# Antibody Contacts on an Arginine-Rich Helical Surface

## Sequences and site

The target is the CbbQ/NirQ/NorQ C-terminal domain-containing protein, and the binder is an antibody Fv with one heavy-chain and one light-chain variable domain. Residues are numbered sequentially along each chain as shown.

Target: MLNEAFLERFPVTFEQEYPSTSIEQKILSKLCSDADFCKRLADWADIIRKTFYDGGIEEIISTRRLVHIVRAYNIFGDKAKAIQVCVNRFDDETKQAFLELYDKVDADFVMPVDETPTV

Starting binder: VH: QVQLQESGAEVMKPGASVKISCKATGYIFTDEDMEWVKQRPGHGLEWIGEIDPEDGFTYYNEKFKGKATFTADTSSNTAYMQLSSLTSEDSAVYYCARYAESEPYWGQGTTLTVSS VL: DIELTQSPATLSVTPGDSVSLSCRASQSVGPFVHWYQQKSHESPRLLIKYGKKRASGIPSRFSGSGSGTDFTLSINSVETEDFGMYFCQQNQYLHVTFGGGTKLEIK

In silico complex, binder last:
């Protein structure tokens, strides 16, 4: 039961449509010297994508968007701000879901106080 | 609501420079990248590049490096694209666009005509 | 750079016909293909995002399918307001690219 349910939720063909987390981490690491953050972002993207294909969220994140986060991190020196700038592009439900998923891959992450203006 | 208002049409001579503006209203200007797109009849849409108004960082399509320069003024919520060393191949409609995965918005387009 | 090849270049139909437009990527872009409609003298309008998700306010006669390299926009029972240009866009990678477009015109 568990193996069958898991396989039905995560078909092998979907995994081959994306760069692996190690390949994506390599892409990010060319732009950012903080290897731990690059790994966290790649892991985060993988979980978002799996959650999207499972139907748990309505938005997904591209490698292009992860590059934007790394660039913001290089400028601000603050991972929470870099992530916040990215997720502010989404509606409140998606933003909260993305932040909660990031919190699961980074023990150092502090959930930001909700100060998102809608305009 | 969200609106991107571009500057008016321009008629320019070869070799000149032009600066197209894109004023954003209805959202927090620094929360989203500003995209620039070129459209010539029969050539479709070409992505020129983007600017992040929060930090001023830019990415350019290699084809447009040295041609296009992006800036953003957060005090007026206005993005700018300067096109330099104009040729007839620069004649096109130029759009600014706020690309958000959930709700993209496009300016009305700025027609640039370069003629000798 | 990812090339997006749209076909056909032109599609001439009568209102009420159903049509399919193709967008093929030179390499996999996951679901990150978006479809836009552009009418004469107007800005592009988003129809479909992530290959298959209809944008807000888009009629149900528009649908999208595909992932990876092959994407299709389908219009069931074309209406007179649907004539115009259709573009696909990919933004999986930093360099955003567009397809060359398909013109949907009245027969």
């Amino acid at each position: 039961m568990l193996n069958e349910a898991f396989l039905e939720r995560f078909p092998v063909t979907f995994e081959q449509e994306y760069p692996s987390t190690s390949i994506e981490q390599k892409i990010l690491s060319k732009l950012c010297s903080d290897a731990d953050f690059c790994k966290r972002l790649a892991d985060w993207a993988d979980i978002i994508r799996k959650t999207f294909y499972d139907g748990g969220i309505e938005e997904i994140i591209s490698t292009r968007r992860l590059v934007h986060i790394v660039r913001a991190y290089n400028i601000f020196g603050d991972k929470a701000k870099a992530i916040q700038v990215c997720v502010n592009r989404f509606d409140d439900e998606t933003k909260q879901a993305f932040l909660e998923l990031y919190d699961k891959v980074d023990a150092d992450f502090v959930m930001p106080v909700d100060e998102t203006p809608t305009v | 609501q969200v609106q991107l208002q571009e500057s008016g049409a321009e008629v320019m001579k070869p070799g000149a420079s032009v600066k197209i503006s894109c004023k954003a209203t209805g959202y927090i200007f620094t929360d989203e990248d500003m995209e620039w797109v070129k459209q010539r009849p029969g050539h479709g849409l070409e992505w020129i590049g983007e600017i992040d108004p929060e930090d001023g960082f830019t990415y350019y399509n290699e084809k447009f490096k040295g041609k296009a320069t992006f800036t953003a003024d957060t005090s007026s919520n206005t993005a700018y694209m300067q096109l330099s060393s104009l040729t007839s191949e620069d004649s096109a409609v130029y759009y600014c666009a706020r690309y958000a995965e959930s709700e993209p918005y496009w300016g009305q387009g700025t027609t640039l005509t370069v003629s000798s | 750079d990812i090339e997006l090849t749209q076909s056909p270049a032109t599609l001439s139909v009568t209102p009420g016909d159903s049509v399919s437009l193709s967008c093929r990527a030179s390499q996999s872009v996951g679901p990150f293909v978006h479809w836009y409609q552009q009418k004469s003298h107007e800005s592009p309008r988003l129809l479909i995002k992530y290959g298959k998700k209809r944008a807000s306010g888009i009629p149900s006669r528009f649908s999208g399918s595909g992932s990876g390299t092959d994407f299709t926009l389908s219009i069931n029972s074309v209406e007179t307001e649907d004539f115009g240009m259709y573009f696909c866009q990919q933004n999986q990678y930093l360099h955003v690219t567009f397809g060359g477009g398909t013109k949907l015109e009245i027969k």

All structures and binding effects described here are computed estimates, not measurements, and need experimental confirmation.

The site on the target is mostly helical and rich in positive charge, with Arg64, Arg65, Arg71 and Arg89 close to His68. Beside these lie greasy residues, including Ala72, Ile75, Phe76 and Val85. A neighboring loop region supplies Tyr18, Glu58, Glu59, Ile60, Ile61 and Ser62.

In the starting model, the heavy-chain acids Asp33, Glu35, Glu50 and Glu101 form salt bridges with the target's arginines. The light-chain covers the loops: Phe32 and Tyr50 pack around Ile60, Lys49 and Lys53 pair with Glu59 and Glu58, and Gln92 hydrogen-bonds at Thr63 and Arg64. Each trial below is compared with the baseline, the best design up to that point.

## Heavy-chain CDR-H1 and CDR-H2 over the arginines

Trial 1 makes two edits, heavy-chain aspartate 52 to threonine and light-chain tyrosine 93 to glycine. The pair is computed to be unfavorable, and the baseline stays as it is. Asp52 has no steady contact with the target, whereas Thr52 hydrogen-bonds to Arg71. Tyr93 lies only lightly against Pro19 and Arg64, and Gly93 keeps just a trace of the latter. Elsewhere, heavy-chain Asp33 loses its salt bridges with Arg65 and Arg89, and light-chain Val96 no longer packs on Arg64. One new hydrogen bond probably does not repay the lost charge pairing.

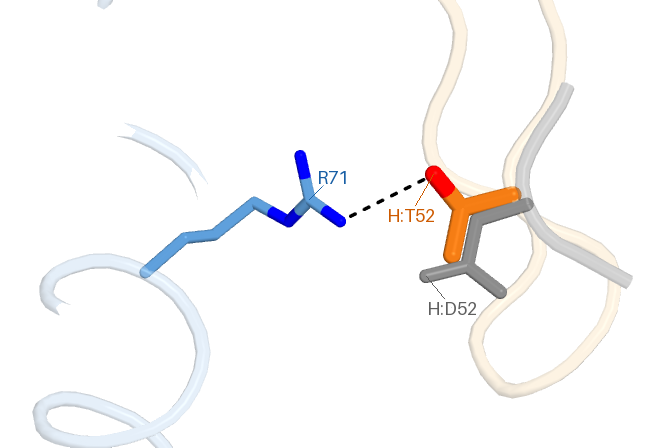
Heavy-chain aspartate 52 to threonine near target Arg71, with the old side chain in gray, the new one in orange, target residues in blue, and the old binder laid onto the new pose. In every panel, a dashed line is a polar contact in that particular model; the description keeps to bonds found in a majority of the models.

Trial 2 changes heavy-chain aspartate 33 to glutamate and heavy-chain glutamate 54 to leucine. Together these edits are computed to be favorable, and both carry forward into the baseline. Glu33 keeps the salt bridges with Arg65 and Arg89 and adds packing on His68. At position 54, a salt bridge with Lys81 gives way to packing on Phe76 and Val85. Light-chain Phe32 loses its packing on Tyr18, while the backbone of heavy-chain Asp31 gains a hydrogen bond to Arg89. A likely reason is that leucine suits the greasy patch while the acid at 33 is retained, though the edits are not separated.

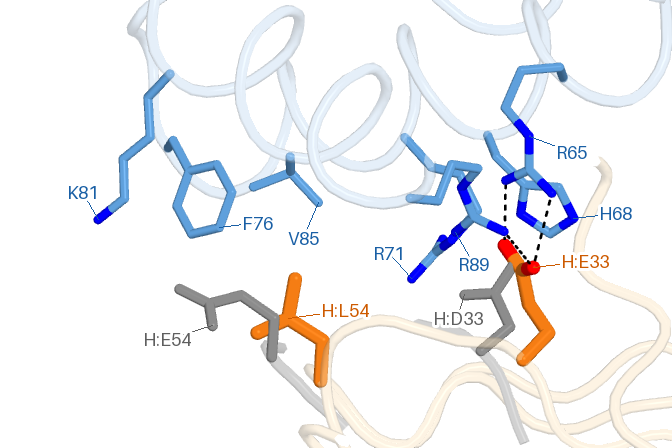
Heavy-chain aspartate 33 to glutamate and glutamate 54 to leucine, with target Arg65, His68, Phe76, Lys81, Val85 and Arg89 among the residues drawn.

## Light-chain CDR-L3 at Thr63 and Arg64

Trial 3 pairs light-chain glutamine 92 to methionine with light-chain leucine 94 to glutamate. The computed effect is neutral, so the baseline is unchanged. Gln92 hydrogen-bonds to Thr63 through both side chain and backbone; Met92 gives these up, keeps a backbone pairing with Arg64, and packs on Tyr18 and Ser62. Leu94 has only slight contact with the target, whereas Glu94 forms a salt bridge with Arg71. The new packing and charge pair may roughly offset the lost hydrogen bonds.

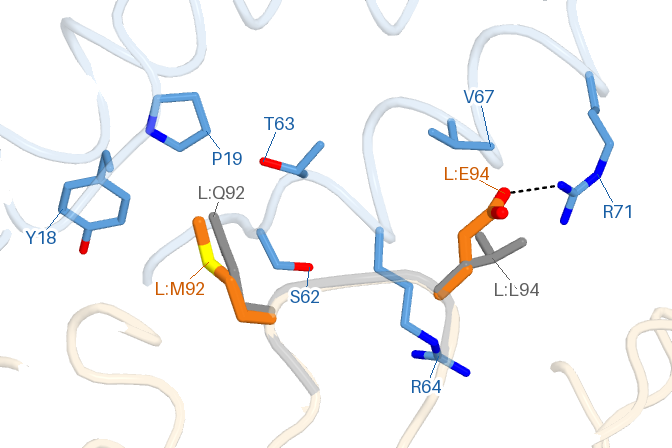
Light-chain glutamine 92 to methionine and leucine 94 to glutamate, with target Tyr18, Ser62, Thr63, Arg64 and Arg71 among the residues drawn.

In trial 4, light-chain glutamine 92 becomes aspartate and light-chain tyrosine 93 becomes glycine. This combination is computed to be unfavorable and is not kept. Asp92 loses all of Gln92's hydrogen bonds to Thr63 and Arg64, leaving a faint touch on Tyr18. Gly93 gives up Tyr93's packing on Pro19 and Thr63, though its backbone hydrogen-bonds to Arg64. The whole pose also shifts: heavy-chain Leu54 gains packing on Ala72 and Ile75, while heavy-chain Glu50 loses its hydrogen bond to His68. The shorter side chain at 92 may simply be a poor stand-in for glutamine.

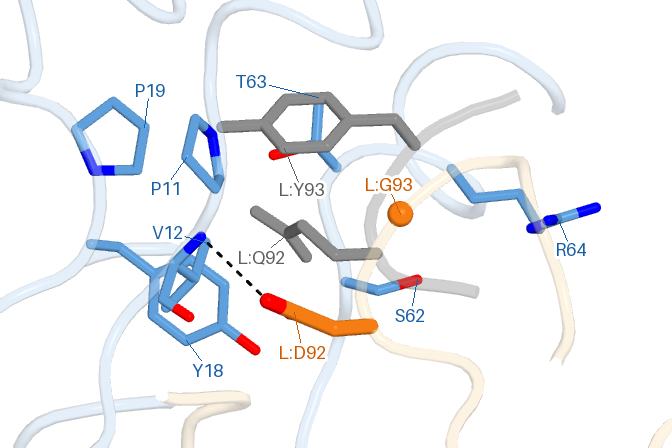
Light-chain glutamine 92 to aspartate and tyrosine 93 to glycine, with target Tyr18, Pro19, Ser62, Thr63 and Arg64 among the residues drawn.

## Light-chain contacts around Glu59 and Ile60

Trial 5 edits light-chain lysine 49 to leucine and light-chain tyrosine 50 to asparagine. It is computed to be unfavorable, leaving the baseline in place. Lys49 has a salt bridge with Glu59, but Leu49 finds no steady partner. Tyr50 packs on Phe52, Glu59 and Ile60 and hydrogen-bonds to Glu59; Asn50 only grazes Ile60. Neighboring Lys53 also loses its contacts with Glu58. The probable cost is the loss of positive charge and aromatic surface together, beside an acidic and greasy stretch of target.

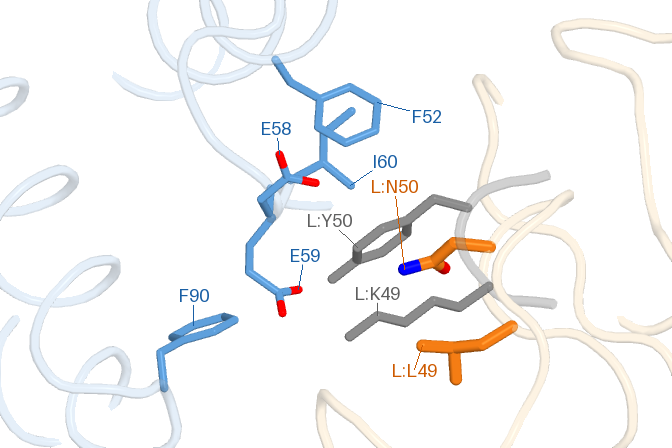
Light-chain lysine 49 to leucine and tyrosine 50 to asparagine, with target Phe52, Glu58, Glu59 and Ile60 among the residues drawn.

Trial 6 tests light-chain phenylalanine 32 to valine alongside light-chain tyrosine 93 to asparagine. Again the result is computed to be unfavorable, and neither edit is carried on. Phe32 packs on Ile60, Ile61 and Ser62, while the smaller Val32 scarcely reaches Ile60. Asn93 drops Tyr93's packing on Pro19 and Thr63, and Gln92 loses hydrogen bonds at Thr63 and Arg64. Heavy-chain Leu54 gains packing on Ala72 and Ile75, and light-chain Pro31 gains packing on Tyr53. These gains probably fall short of replacing the lost aromatic surface.

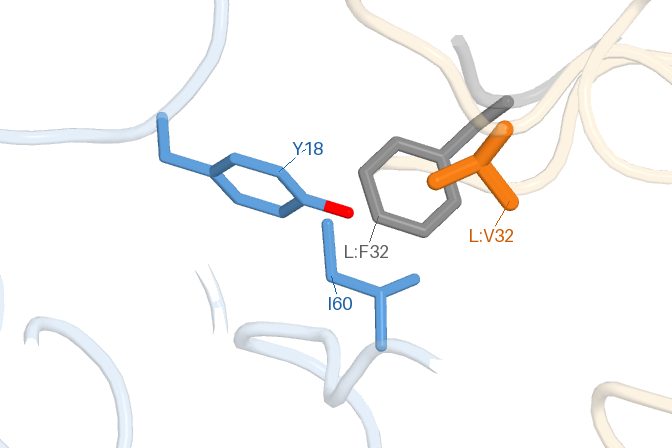
Light-chain phenylalanine 32 to valine near target Tyr18 and Ile60, with the old binder laid onto the new pose.

## Heavy-chain loops near Asn88, Arg89 and Phe76

Trial 7 changes two neighbors, heavy-chain aspartate 31 to asparagine and heavy-chain glutamate 32 to phenylalanine. The double edit is computed to be favorable, and both changes join the baseline. Asp31 contacts Arg89 through a backbone hydrogen bond; Asn31 instead packs on Asn88 and hydrogen-bonds to its backbone. Glu32 trades a salt bridge with Arg89 for packing by Phe32 on that same arginine. Light-chain Tyr93 loses its packing on Pro19. Aromatic rings often pack well against arginine, which may help here, but the contribution of each edit is unknown.

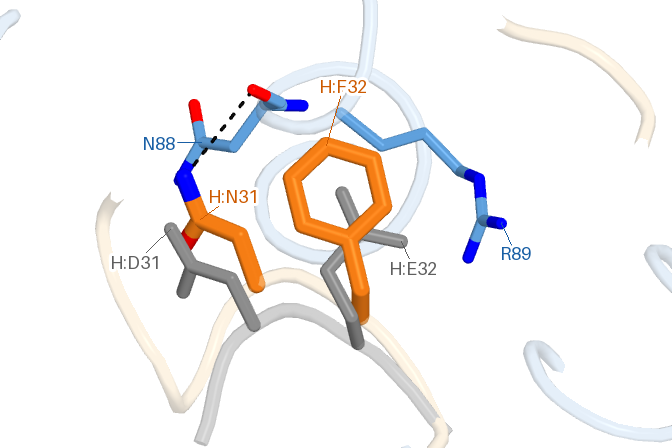
Heavy-chain aspartate 31 to asparagine and glutamate 32 to phenylalanine, with target Asn88 and Arg89.

Trial 8 combines heavy-chain aspartate 55 to valine with heavy-chain glutamate 101 to threonine. It is computed to be neutral, so neither edit is adopted. Asp55 has a salt bridge with Arg71 and packs on Ile75; Val55 keeps Ile75 and adds Phe76. Glu101 gives up its salt bridge with Arg65 and its packing on Phe90, and Thr101 has only a slight brush with Glu59. Heavy-chain Asn31 and Leu54 and light-chain Lys49 each lose a contact as well. The contacts suggest a net loss, so they do not fully explain the even result.

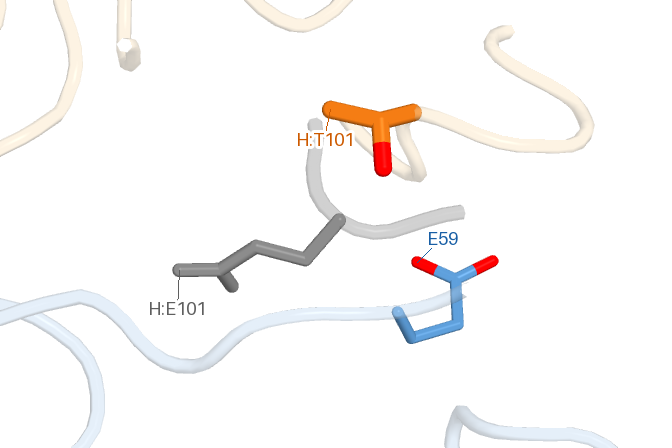
Heavy-chain glutamate 101 to threonine near target Glu59, with the old binder laid onto the new pose.

Trial 9 returns heavy-chain asparagine 31 to aspartate and changes light-chain valine 96 to glycine. The outcome is computed to be unfavorable, and Asn31 and Val96 remain in the baseline. Asp31 loses the contacts with Asn88 and regains only a backbone hydrogen bond to Arg89. Val96 has slight contact with Arg64, and Gly96 has none that persists. Light-chain Gln92, Tyr93 and Leu94 each lose a contact around Thr63 and Arg64. Glycine's lack of a side chain may contribute, but the two edits cannot be told apart.

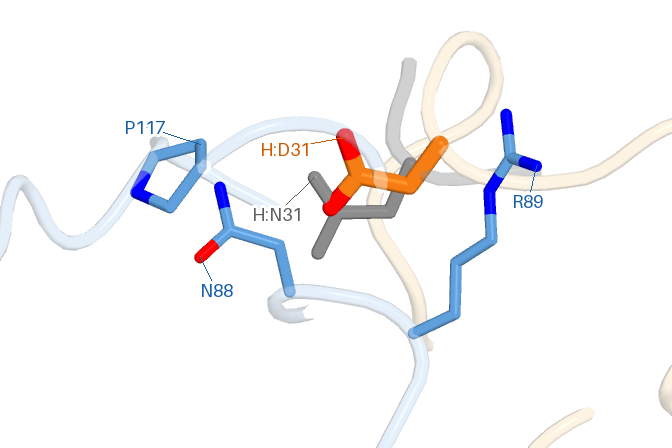
Heavy-chain asparagine 31 to aspartate, with target Asn88, Arg89 and Pro117.

## CDR-H3, CDR-L1 and the heavy-chain edge

Trial 10 introduces heavy-chain tyrosine 99 to aspartate and light-chain proline 31 to methionine. This pair is computed to be favorable, and both edits enter the baseline. Tyr99 has little contact with Arg89, whereas Asp99 forms salt bridges with Arg64, Arg65 and Arg89. Pro31 packs on Ile60; Met31 loses that but makes a backbone hydrogen bond to Tyr18. Heavy-chain Glu101 gains a salt bridge with Arg64 and loses packing on Phe90. An added negative charge among three arginines is the likeliest source of the gain, though no trial isolates it.

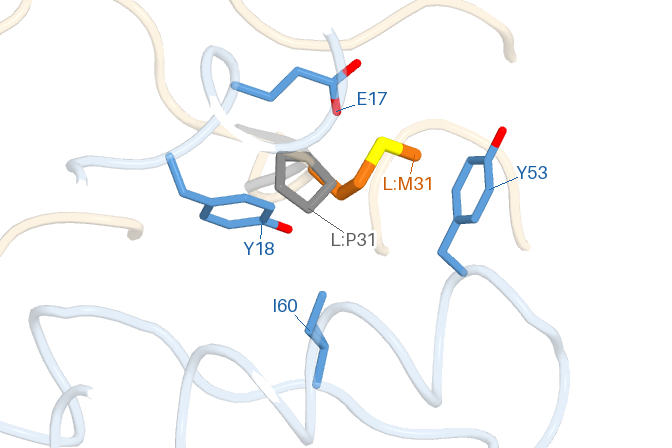
Light-chain proline 31 to methionine, with target Glu17, Tyr18, Tyr53 and Ile60.

Trial 11 moves to the edge of the interface, with heavy-chain glycine 26 to glutamine and heavy-chain isoleucine 28 to leucine. The change is computed to be neutral, and the baseline keeps Gly26 and Ile28. Ile28 packs on Val119, near the target's C-terminal end, and Gly26 touches it lightly; both contacts vanish after the edits. Since their loss costs nothing in the model, this edge probably contributes little.

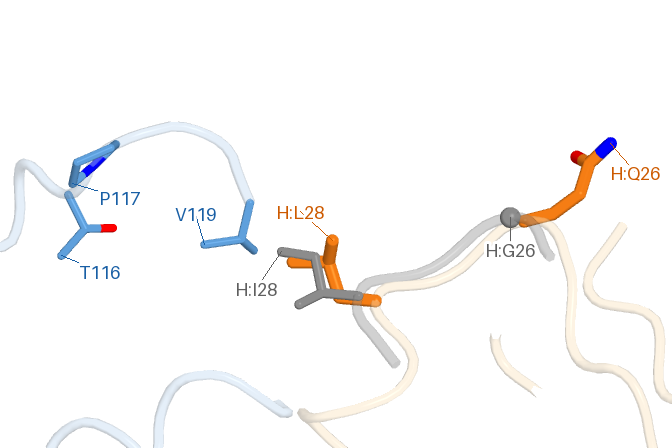
Heavy-chain glycine 26 to glutamine and isoleucine 28 to leucine, with target Thr116, Pro117 and Val119.

Trial 12 replaces heavy-chain tyrosine 27 with serine and light-chain glycine 30 with leucine. Here too the effect is computed to be neutral, and neither replacement is retained. Position 27 has minimal contact with Val119 before and after. Gly30 gives up a backbone pairing with Glu17, while Leu30 packs on Arg49. Heavy-chain Glu101 loses its salt bridge with Arg64, but light-chain Lys53 gains one with Glu59. Such gains and losses may cancel.

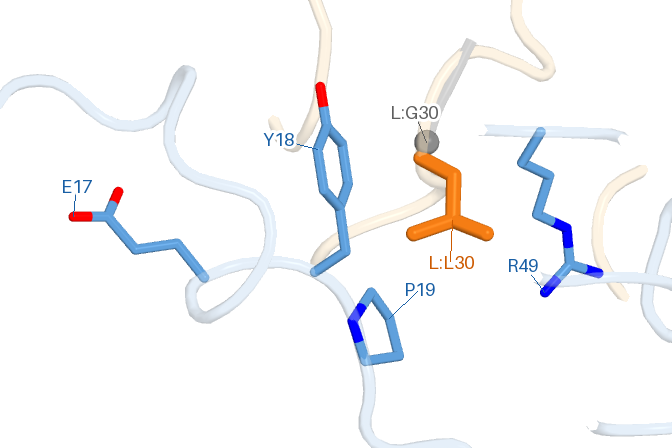
Light-chain glycine 30 to leucine, with target Glu17, Tyr18, Pro19 and Arg49.

## Heavy-chain positions 55 and 33, and light-chain position 32

Trial 13 is a single edit, heavy-chain aspartate 55 to isoleucine. It is computed to be favorable on its own, and Ile55 becomes part of the baseline. Asp55 pairs with Arg71 and packs on Ile75. Ile55 loses the salt bridge but packs on Arg71, Ala72 and Phe76. Greasy contact with this patch appears to be worth more than the single charge pair.

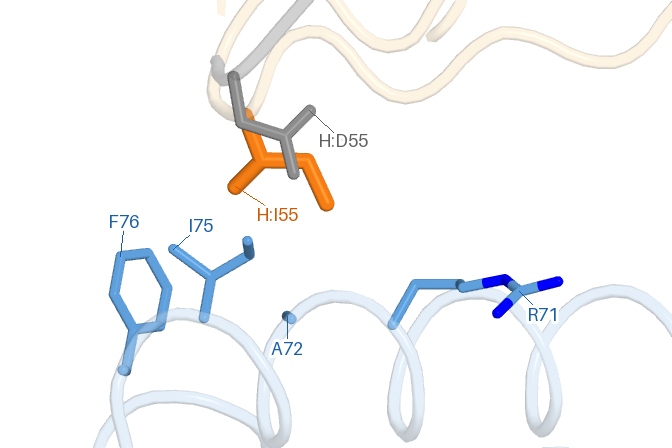
Heavy-chain aspartate 55 to isoleucine, with target Arg71, Ala72, Ile75 and Phe76.

Trial 14 joins heavy-chain glutamate 33 to glutamine with light-chain phenylalanine 32 to arginine. The combination is computed to be strongly unfavorable, and the baseline is left untouched. Gln33 still packs on His68 and hydrogen-bonds to Arg65 and Arg89, but the salt bridges are gone. Arg32 hydrogen-bonds to the backbone of Ile60 and packs on Ser62, losing Phe32's packing on Tyr18, Ile60 and Ile61. Removing a negative charge and an aromatic ring from well-used positions plausibly explains the size of the drop, without showing which matters more.

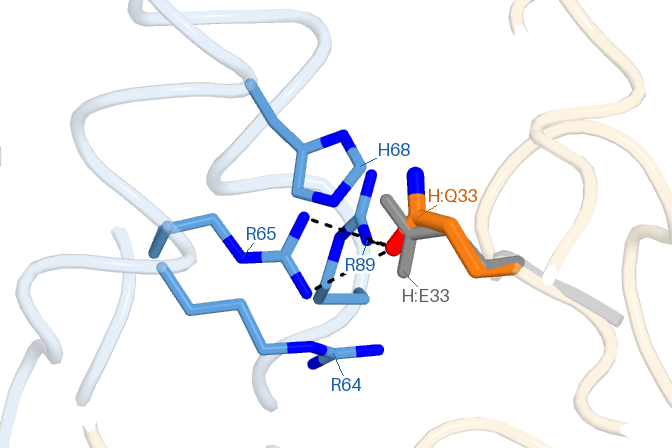
Heavy-chain glutamate 33 to glutamine, with target Arg64, Arg65, His68 and Arg89.

## The resulting interface

The best design overall is the baseline set by trial 13. It carries heavy-chain Asn31, Phe32, Glu33, Leu54, Ile55 and Asp99, plus light-chain Met31, and is computed to be far more favorable than the start.

Final binder: VH: QVQLQESGAEVMKPGASVKISCKATGYIFTNFEMEWVKQRPGHGLEWIGEIDPLIGFTYYNEKFKGKATFTADTSSNTAYMQLSSLTSEDSAVYYCARDAESEPYWGQGTTLTVSS VL: DIELTQSPATLSVTPGDSVSLSCRASQSVGMFVHWYQQKSHESPRLLIKYGKKRASGIPSRFSGSGSGTDFTLSINSVETEDFGMYFCQQNQYLHVTFGGGTKLEIK

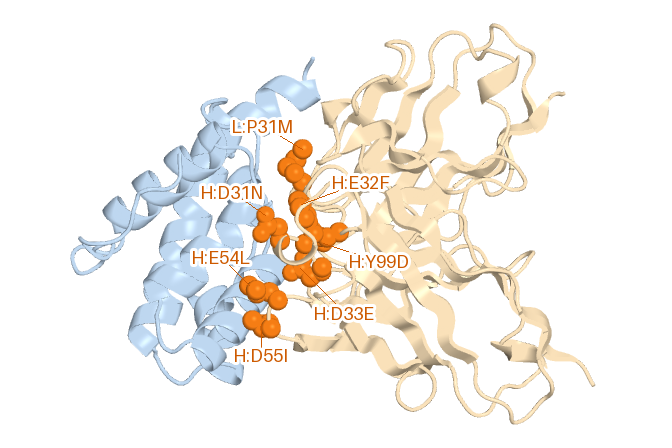
The whole final complex, with the target in pale blue, the binder in pale orange, and side chains that differ from the start as orange spheres.

## What this target wants from a binder

The predictions favor heavy-chain acids facing the target's arginines. Glu33, Glu35, Glu50, Asp99 and Glu101 all form salt bridges there in the final model, and the trials at 33 and 99 fit this view, although each includes a second edit. Next to the arginines, heavy-chain 54 and 55 favor greasy side chains against Phe76 and its neighbors. The evidence is clearest for isoleucine at 55, which is tested alone; valine there, paired with the loss of Glu101, is neutral. At 31 and 32, asparagine and phenylalanine look suitable for Asn88 and Arg89, with the same caution about paired edits.

On the light-chain, the model favors keeping an aromatic ring at 32, since both valine and arginine accompany unfavorable results. Lys49 and Tyr50 suit the Glu59 and Ile60 region, and Gln92 suits Thr63 and Arg64, although methionine at 92 is tolerated alongside Glu94. Tyr93 is best left alone: every trial that shrinks it is unfavorable, though always with another edit. The heavy-chain edge at 26 to 28 offers little to gain.

The changes to avoid are those that strip negative charge from the arginine-facing positions, or trade the light-chain's aromatic residues for small or charged ones.